# Designing an antibody Fv against a bacterial XRE-family transcriptional regulator

This site on a bacterial XRE-family transcriptional regulator poses a problem of mixed chemistry. Acidic side chains, lysines and tyrosines lie close together on helices and loops, so a binder faces both signs of charge as well as aromatic rings.

The target sequence is: MDNINLKFGKKLRQLRTERNMTQEELAEKSGIDYKYLQKLEGQSPSSPTLSTLEKLAVGLDITIIQLLSDIQ

The starting antibody Fv is: VH: EVQLQQSGTVLARPGASVKMSCEASGYDFTKSRAHWVKQRPGQGLEWIGAINPGNGKTSYIQKFKGKAKLTAVTSTTSVYMELSSLTNEDSAVYYCTLDNHVTLDEYWGQGTLVTVSA VL: EIVLTQSPVTLSVTPGDSVSLSCRASRDVDIGVHWFQQTSHESPRLLIKYASELDSGIPSRFSGSGSGTDFTLSINSVETEDFGMYFCQQVYKEPQTFGGGTKLEIK

Backbone model:
Amino acid sequence: MDNINLKFGKKLRQLRTERNMTQEELAEKSGIDYKYLQKLEGQSPSSPTLSTLEKLAVGLDITIIQLLSDIQ
Amino acid sequence: EVQLQQSGTVLARPGASVKMSCEASGYDFTKSRAHWVKQRPGQGLEWIGAINPGNGKTSYIQKFKGKAKLTAVTSTTSVYMELSSLTNEDSAVYYCTLDNHVTLDEYWGQGTLVTVSA
Amino acid sequence: EIVLTQSPVTLSVTPGDSVSLSCRASRDVDIGVHWFQQTSHESPRLLIKYASELDSGIPSRFSGSGSGTDFTLSINSVETEDFGMYFCQQVYKEPQTFGGGTKLEIK
């Protein structure tokens, strides 16, 4: 359970940093609060909803499939 | 322990400006955002805005754009809020808050009372 | 802005009762809701983070649940120190917003 959320948080951080984006930039482009993004990339991440995934994918300019790829 | 110490009570006249402070101790505040919250007597809480002390970037709720100005001074680990063109509606307690960037816990100051009267 | 509507506005109970307080968001906020307690003349005290996570040092009689638009704060066996105001806050989308509050008072 917690393992998949941690893996997603790491993938999210990787995708963000590859694009030279700060957490503030990704939060702004995704339309979510900076505090919530910190939660997802943090030490005790939540499981994001499909709606949150869609917003993050938009913010990164990728598909949800790309966002979730290789996180197992 | 992280502590937020806010400046003291302000008595002001309508039309004046006030600048209040919030000093953080026991924490590197450049790694998080500081927030300001308004509470009028007998009323709820209102988010005003936030500042990232590390880069000075601010955000405000629309109601407070042009009304509130947030600044930070990293050498004294302090955040400031200036309110302009004061009216009776600005009479309230103002809280500063700071997030722990690791645990995501929130720290709250004791509040600054602002009273605006003719 | 995301509007948070708290109900009831006032809840009158006897110590030992168990109660639930509601917070409803005008839009989906995932699990991004915090709950605060405020007793008179003090700063708000964080109780619950992200819908269900108990903040450090908060008694286990407090609990939170919900996601999306419907959130609940529960207090199992209210104690005399629990009387006061309770606020929810959404931290999912800027600008952050608070509910109008629920007053928990002694019957």

Binder residues carry H: for the heavy chain or L: for the light chain, numbered sequentially along each, while target residues have no prefix. Every structure here is predicted, and every effect comes from comparing computed interfaces, not from measurement. Each mutant is built on the working design, the best so far, and judged against it.

Mutant 1. L:p.Asp30Glu in CDR-L1 is paired with L:p.Lys93Arg in CDR-L3. The aspartate hydrogen-bonds to Tyr36, Thr49 and Thr52, while the lysine only grazes Gly31, Ile32 and Asp33. After these mutations, the binder is predicted to bind more loosely, and both are dropped. No reliable arrangement of the complex emerges. The better-connected aspartate is the likelier source of trouble, but this pair cannot establish that.

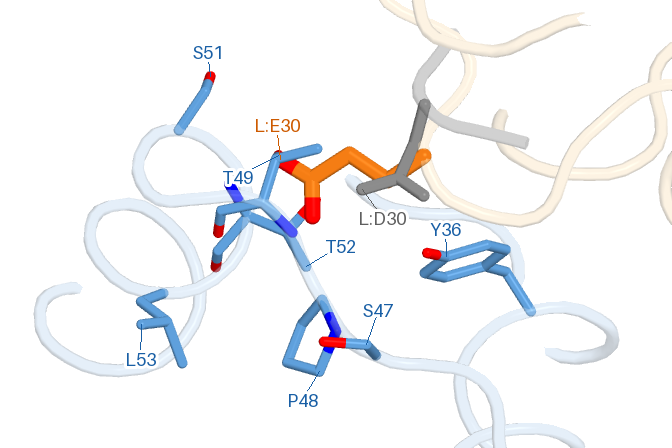
L:p.Asp30Glu is overlaid on the earlier pose near Tyr36, Thr49 and Thr52, with the old side chain gray, the new one orange and target residues blue. Only one of the repeated predictions is pictured each time, with dashes for its possible hydrogen bonds; the text goes by what most predictions agree on, which may be fewer bonds.

Mutant 2. H:p.Asp99Tyr replaces a CDR-H3 aspartate that forms a salt bridge with Lys35. If it is engineered in, the target is expected to find the binder a far looser partner, so the aspartate stays. The mutant cannot be placed with confidence. Plausibly, a bulky neutral ring both forfeits the charge pair and crowds its neighbors.

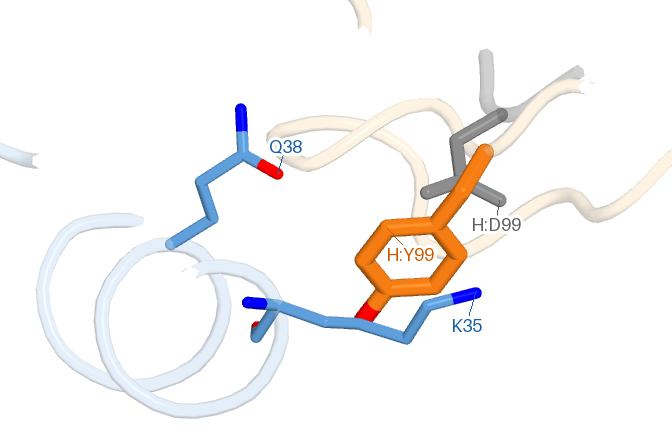
H:p.Asp99Tyr is overlaid on the earlier pose beside Lys35 and Gln38.

Mutant 3. H:p.His101Leu in CDR-H3 accompanies L:p.Tyr50Trp in CDR-L2. The histidine has no consistent target contact, and the tyrosine rests against Lys39. Relative to the working design, the pair seems to strongly favor complex formation in the prediction, and both are kept. H:Leu101 lies against Tyr34, and its backbone hydrogen-bonds to Gln38, while L:Trp50 spans Lys35, Tyr36 and Lys39. H:His35 and H:Asp99 gain hydrogen bonds to Tyr34, although L:Asp30 loses one to the Thr49 backbone. Fuller burial of the tyrosine rings and the lysines' hydrocarbon stems probably helps, but neither mutation can claim the credit alone.

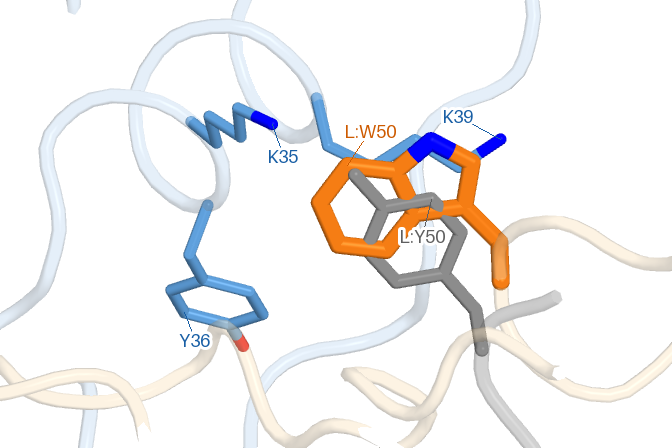
L:p.Tyr50Trp is shown with Lys35, Tyr36 and Lys39.

Mutant 4. L:p.Gln96Glu puts a charge on a CDR-L3 side chain that touches and hydrogen-bonds to Asp33. With it, the modelled binder holds the target more firmly, and this becomes the working design. L:Glu96 forms a salt bridge with Lys35, while H:Glu106 loses its own. H:Leu104 also gains contact with Tyr34 and Lys35, and the H:Val102 backbone bonds to Gln38. These gains apparently outweigh repulsion from nearby Asp33.

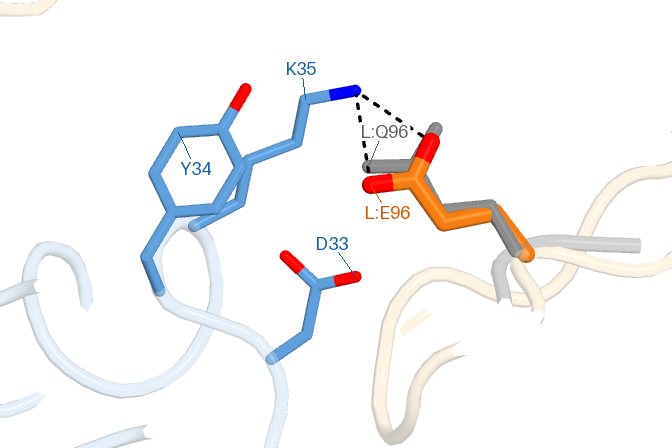
L:p.Gln96Glu is shown with Asp33, Tyr34 and Lys35.

Mutant 5. L:p.Glu96His replaces that glutamate, which lies against Asp33 and pairs with Lys35. After this mutation, predicted binding is far looser, so the glutamate remains. Histidine hydrogen-bonds to Asp33 but gives up Lys35, and the bonds from H:His35 to Tyr34 and L:Asp30 to Ser46 disappear. Taken with glutamine, this suggests that pairing with the lysine matters more here than bonding to the aspartate.

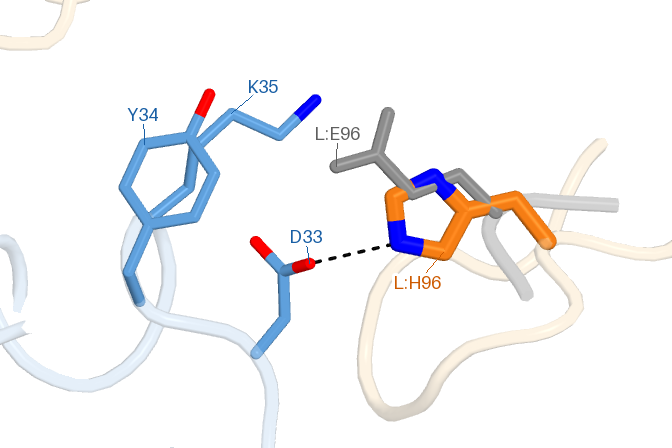
L:p.Glu96His is shown with Asp33, Tyr34 and Lys35.

Mutant 6. H:p.Leu104Tyr in CDR-H3 comes with L:p.Tyr92Trp in CDR-L3. The leucine touches Tyr34, Lys35 and Gln38. The tyrosine leans on Tyr36, hydrogen-bonds to Thr52 and Lys55, and shares a backbone hydrogen bond with Asp33. If both are introduced, the target is predicted to find a looser partner, and neither is kept. H:Tyr104 touches only Gln38. L:Trp92 retains Tyr36 and the backbone bond, and rests against Lys55, but lacks both side-chain hydrogen bonds. Their loss may matter, although the two mutations' effects are not separated.

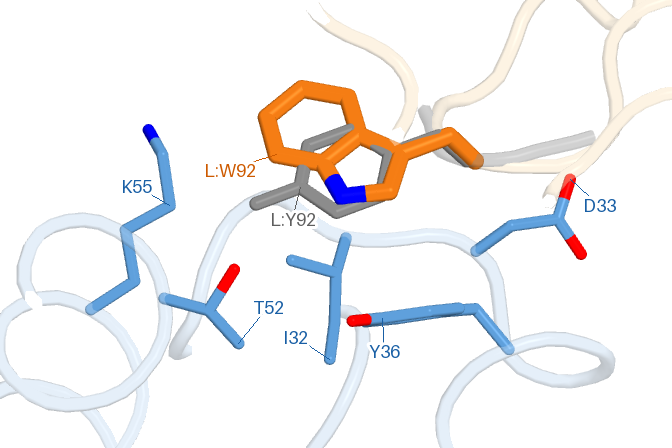
L:p.Tyr92Trp is shown with Asp33, Tyr36, Thr52 and Lys55.

Mutant 7. H:p.Asn55Leu in CDR-H2 is combined with H:p.Leu101Gly. The asparagine now only brushes Glu24, while H:Leu101 covers Tyr34. Relative to the working design, the pair is computed to strongly disfavor complex formation and is discarded. There is no dependable structure to inspect. Glycine may uncover Tyr34 and loosen CDR-H3, but H:Leu55 could also contribute.

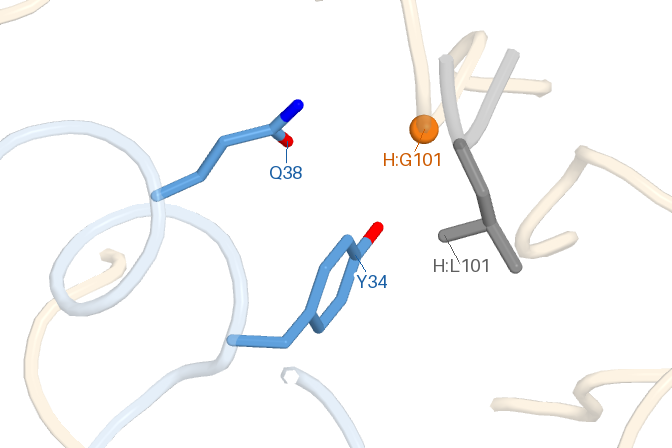
H:p.Leu101Gly is overlaid on the earlier pose beside Tyr34 and Gln38.

Mutant 8. L:p.Tyr92His puts a smaller ring where tyrosine contacts Asp33, Tyr36, Thr52 and Lys55. With it, the binder is predicted to hold the target much less firmly, so tyrosine stays. Histidine preserves the Asp33 backbone bond and the Tyr36 contact but seems too short to reach Thr52 and Lys55. CDR-H3 also loses contacts with Tyr34, Lys35 and Gln38.

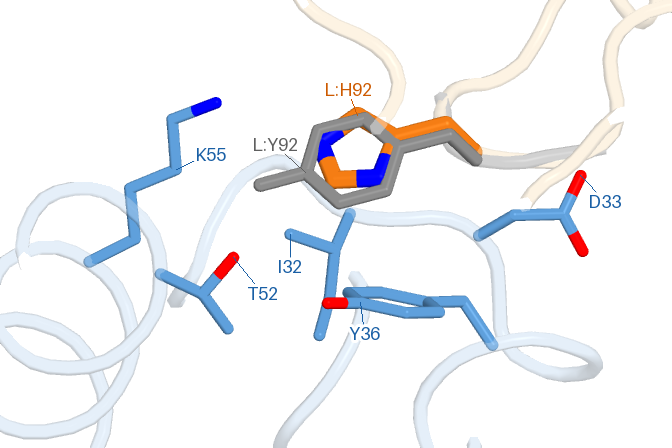
L:p.Tyr92His is shown with Asp33, Tyr36, Thr52 and Lys55.

Mutant 9. H:p.Asn55Gly removes the side chain that skims Glu24. After this mutation, the binder is expected to bind about as before, and the working design is unchanged. Glycine makes no lasting contact, and H:Asn52 sits less closely against Glu24. H:Asn55 thus looks dispensable, which points toward H:Gly101 in mutant 7 without showing that H:Leu55 is harmless.

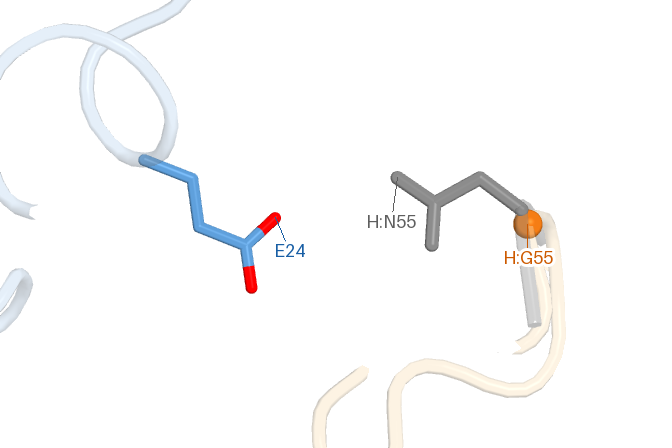
H:p.Asn55Gly is shown with Glu24.

Mutant 10. H:p.Asn52Tyr enlarges a CDR-H2 residue that touches and hydrogen-bonds to Glu24. If it is built in, the target is predicted to find a much looser partner, so asparagine is retained. The ring still touches Glu24, but the hydrogen bond goes, as does the salt bridge from H:Arg33 to Glu24. The added bulk probably disrupts the polar network around this carboxylate.

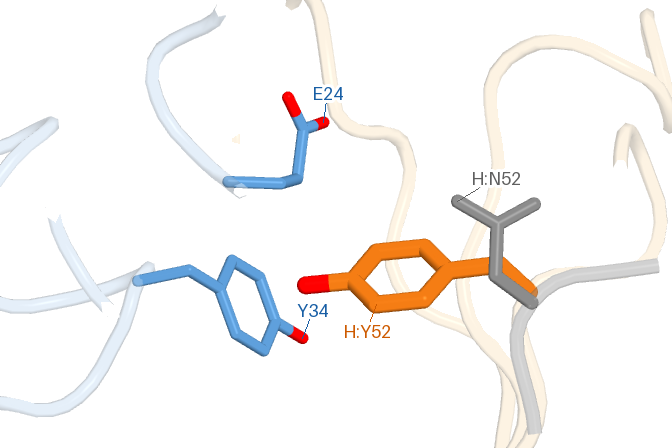
H:p.Asn52Tyr is shown with Glu24 and Tyr34.

Mutant 11. H:p.Arg33Ser shortens the CDR-H1 residue that pairs with Glu24 and lies against Tyr34. Relative to the working design, it seems to disfavor formation of the modelled complex and is not kept. Serine reaches neither partner, and H:His35 and H:Asp99 lose their hydrogen bonds to Tyr34. New Glu24 contacts from H:Asn55 and H:Lys57 apparently cannot replace arginine's charge and reach.

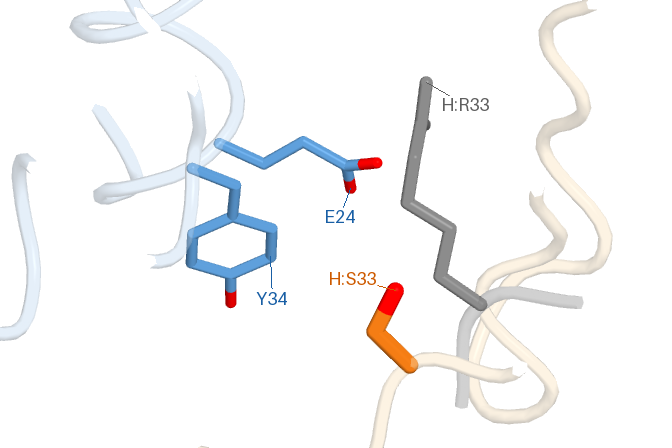
H:p.Arg33Ser is shown with Glu24 and Tyr34.

Mutant 12. L:p.Asp30Glu now comes alone, where the aspartate hydrogen-bonds to Tyr36 and Ser46. With it, the binder is expected to hold the target far less firmly, and aspartate stays. The prediction yields no trustworthy placement. Since the charge is unchanged, one extra methylene probably moves the carboxylate out of bonding position. This also fits mutant 1, although the background differs.

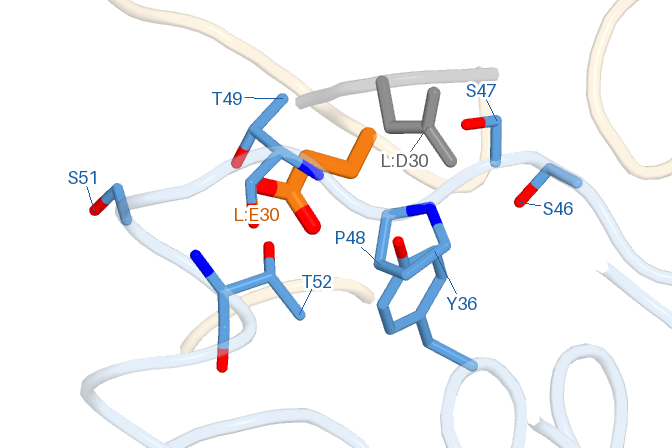
L:p.Asp30Glu is overlaid on the earlier pose near Tyr36, Ser46, Thr49 and Thr52.

Mutant 13. H:p.Asp99Lys reverses the charge of a residue that hydrogen-bonds to Tyr34 and pairs with Lys35. After this mutation, computed binding is far looser, and it is rejected. The binder sits differently on the target, and the new lysine finds no stable partner. Repulsion from Lys35 is a likely cause, and this result and mutant 2 both suggest a need for negative charge here.

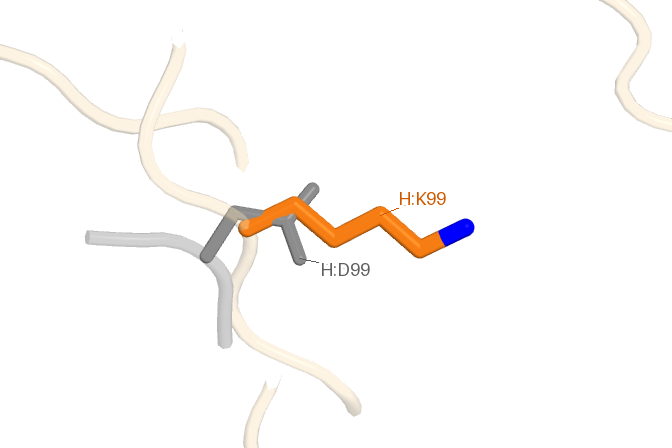
H:p.Asp99Lys is shown with the old binder overlaid on the new pose and no target residue near enough to draw.

Mutant 14. L:p.Tyr92Ala removes the ring that meets Tyr36 and the hydroxyl that reaches Thr52 and Lys55. If it is introduced, the target is expected to find a far looser partner, so tyrosine again remains. No convincing complex is predicted. All three replacements tried here lack that hydroxyl, which suggests that it matters, and alanine presumably sacrifices the ring's packing too.

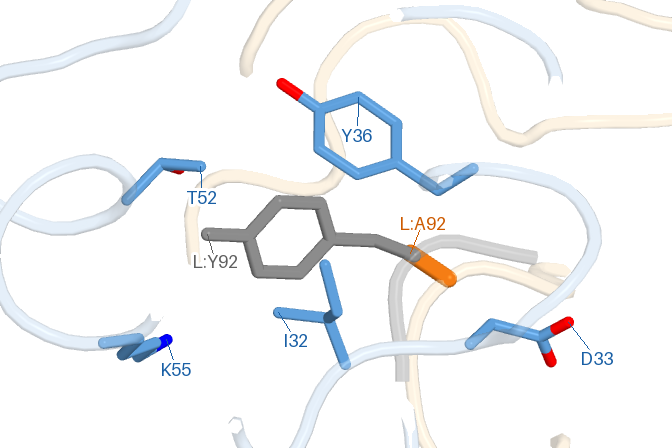
L:p.Tyr92Ala is overlaid on the earlier pose near Asp33, Tyr36, Thr52 and Lys55.

Mutant 15. H:p.Leu104Gln puts an amide where leucine touches Tyr34, Lys35 and Gln38. Relative to the working design, it is predicted to favor complex formation and is kept. Glutamine touches only Gln38, the H:Val102 backbone bond to Gln38 disappears, and H:Asn52 sits less closely against Glu24. These contacts do not explain the gain.

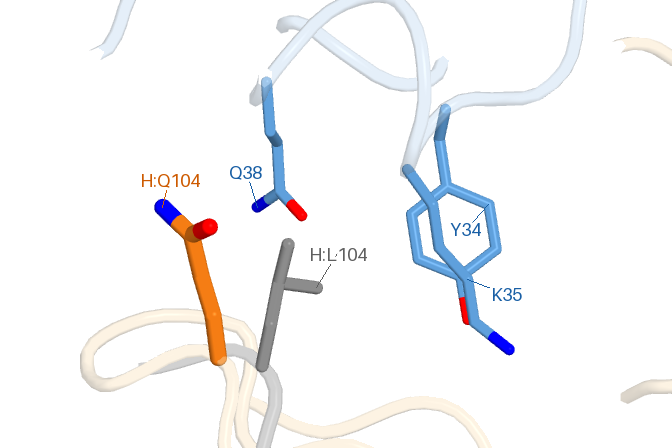
H:p.Leu104Gln is shown with Tyr34, Lys35 and Gln38.

The best design overall is mutant 15, carrying H:p.His101Leu, H:p.Leu104Gln, L:p.Tyr50Trp and L:p.Gln96Glu. Its interface is modelled with confidence, and its predicted binding is far better than at the start.

Its sequence is: VH: EVQLQQSGTVLARPGASVKMSCEASGYDFTKSRAHWVKQRPGQGLEWIGAINPGNGKTSYIQKFKGKAKLTAVTSTTSVYMELSSLTNEDSAVYYCTLDNLVTQDEYWGQGTLVTVSA VL: EIVLTQSPVTLSVTPGDSVSLSCRASRDVDIGVHWFQQTSHESPRLLIKWASELDSGIPSRFSGSGSGTDFTLSINSVETEDFGMYFCQQVYKEPETFGGGTKLEIK

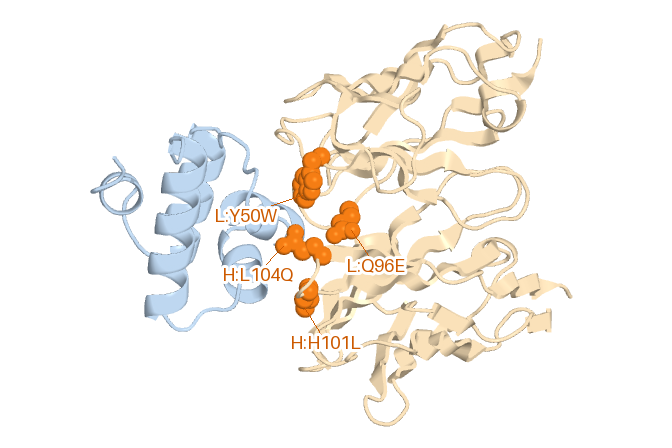
The final complex is shown with the target pale blue, the binder pale orange and side chains that differ from the start as orange spheres.

The predictions favor a binder that answers Lys35 with two carboxylates, H:Asp99 and L:Glu96, and holds Glu24 with the long, positive H:Arg33 and the small amide of H:Asn52. They favor nonpolar cover for Tyr34, Tyr36 and the neighboring lysine stems, supplied jointly by H:Leu101 and L:Trp50. Around Tyr36, they prefer a short acid, L:Asp30, and a hydroxyl-bearing ring, L:Tyr92, that reaches Thr52 and Lys55. H:Gln104 is preferred to leucine for unclear reasons, while H:Asn55 can shed its side chain. The changes to avoid are removing or reversing the charges facing Lys35, crowding Glu24, shortening H:Arg33, lengthening L:Asp30 and replacing L:Tyr92, even with another ring.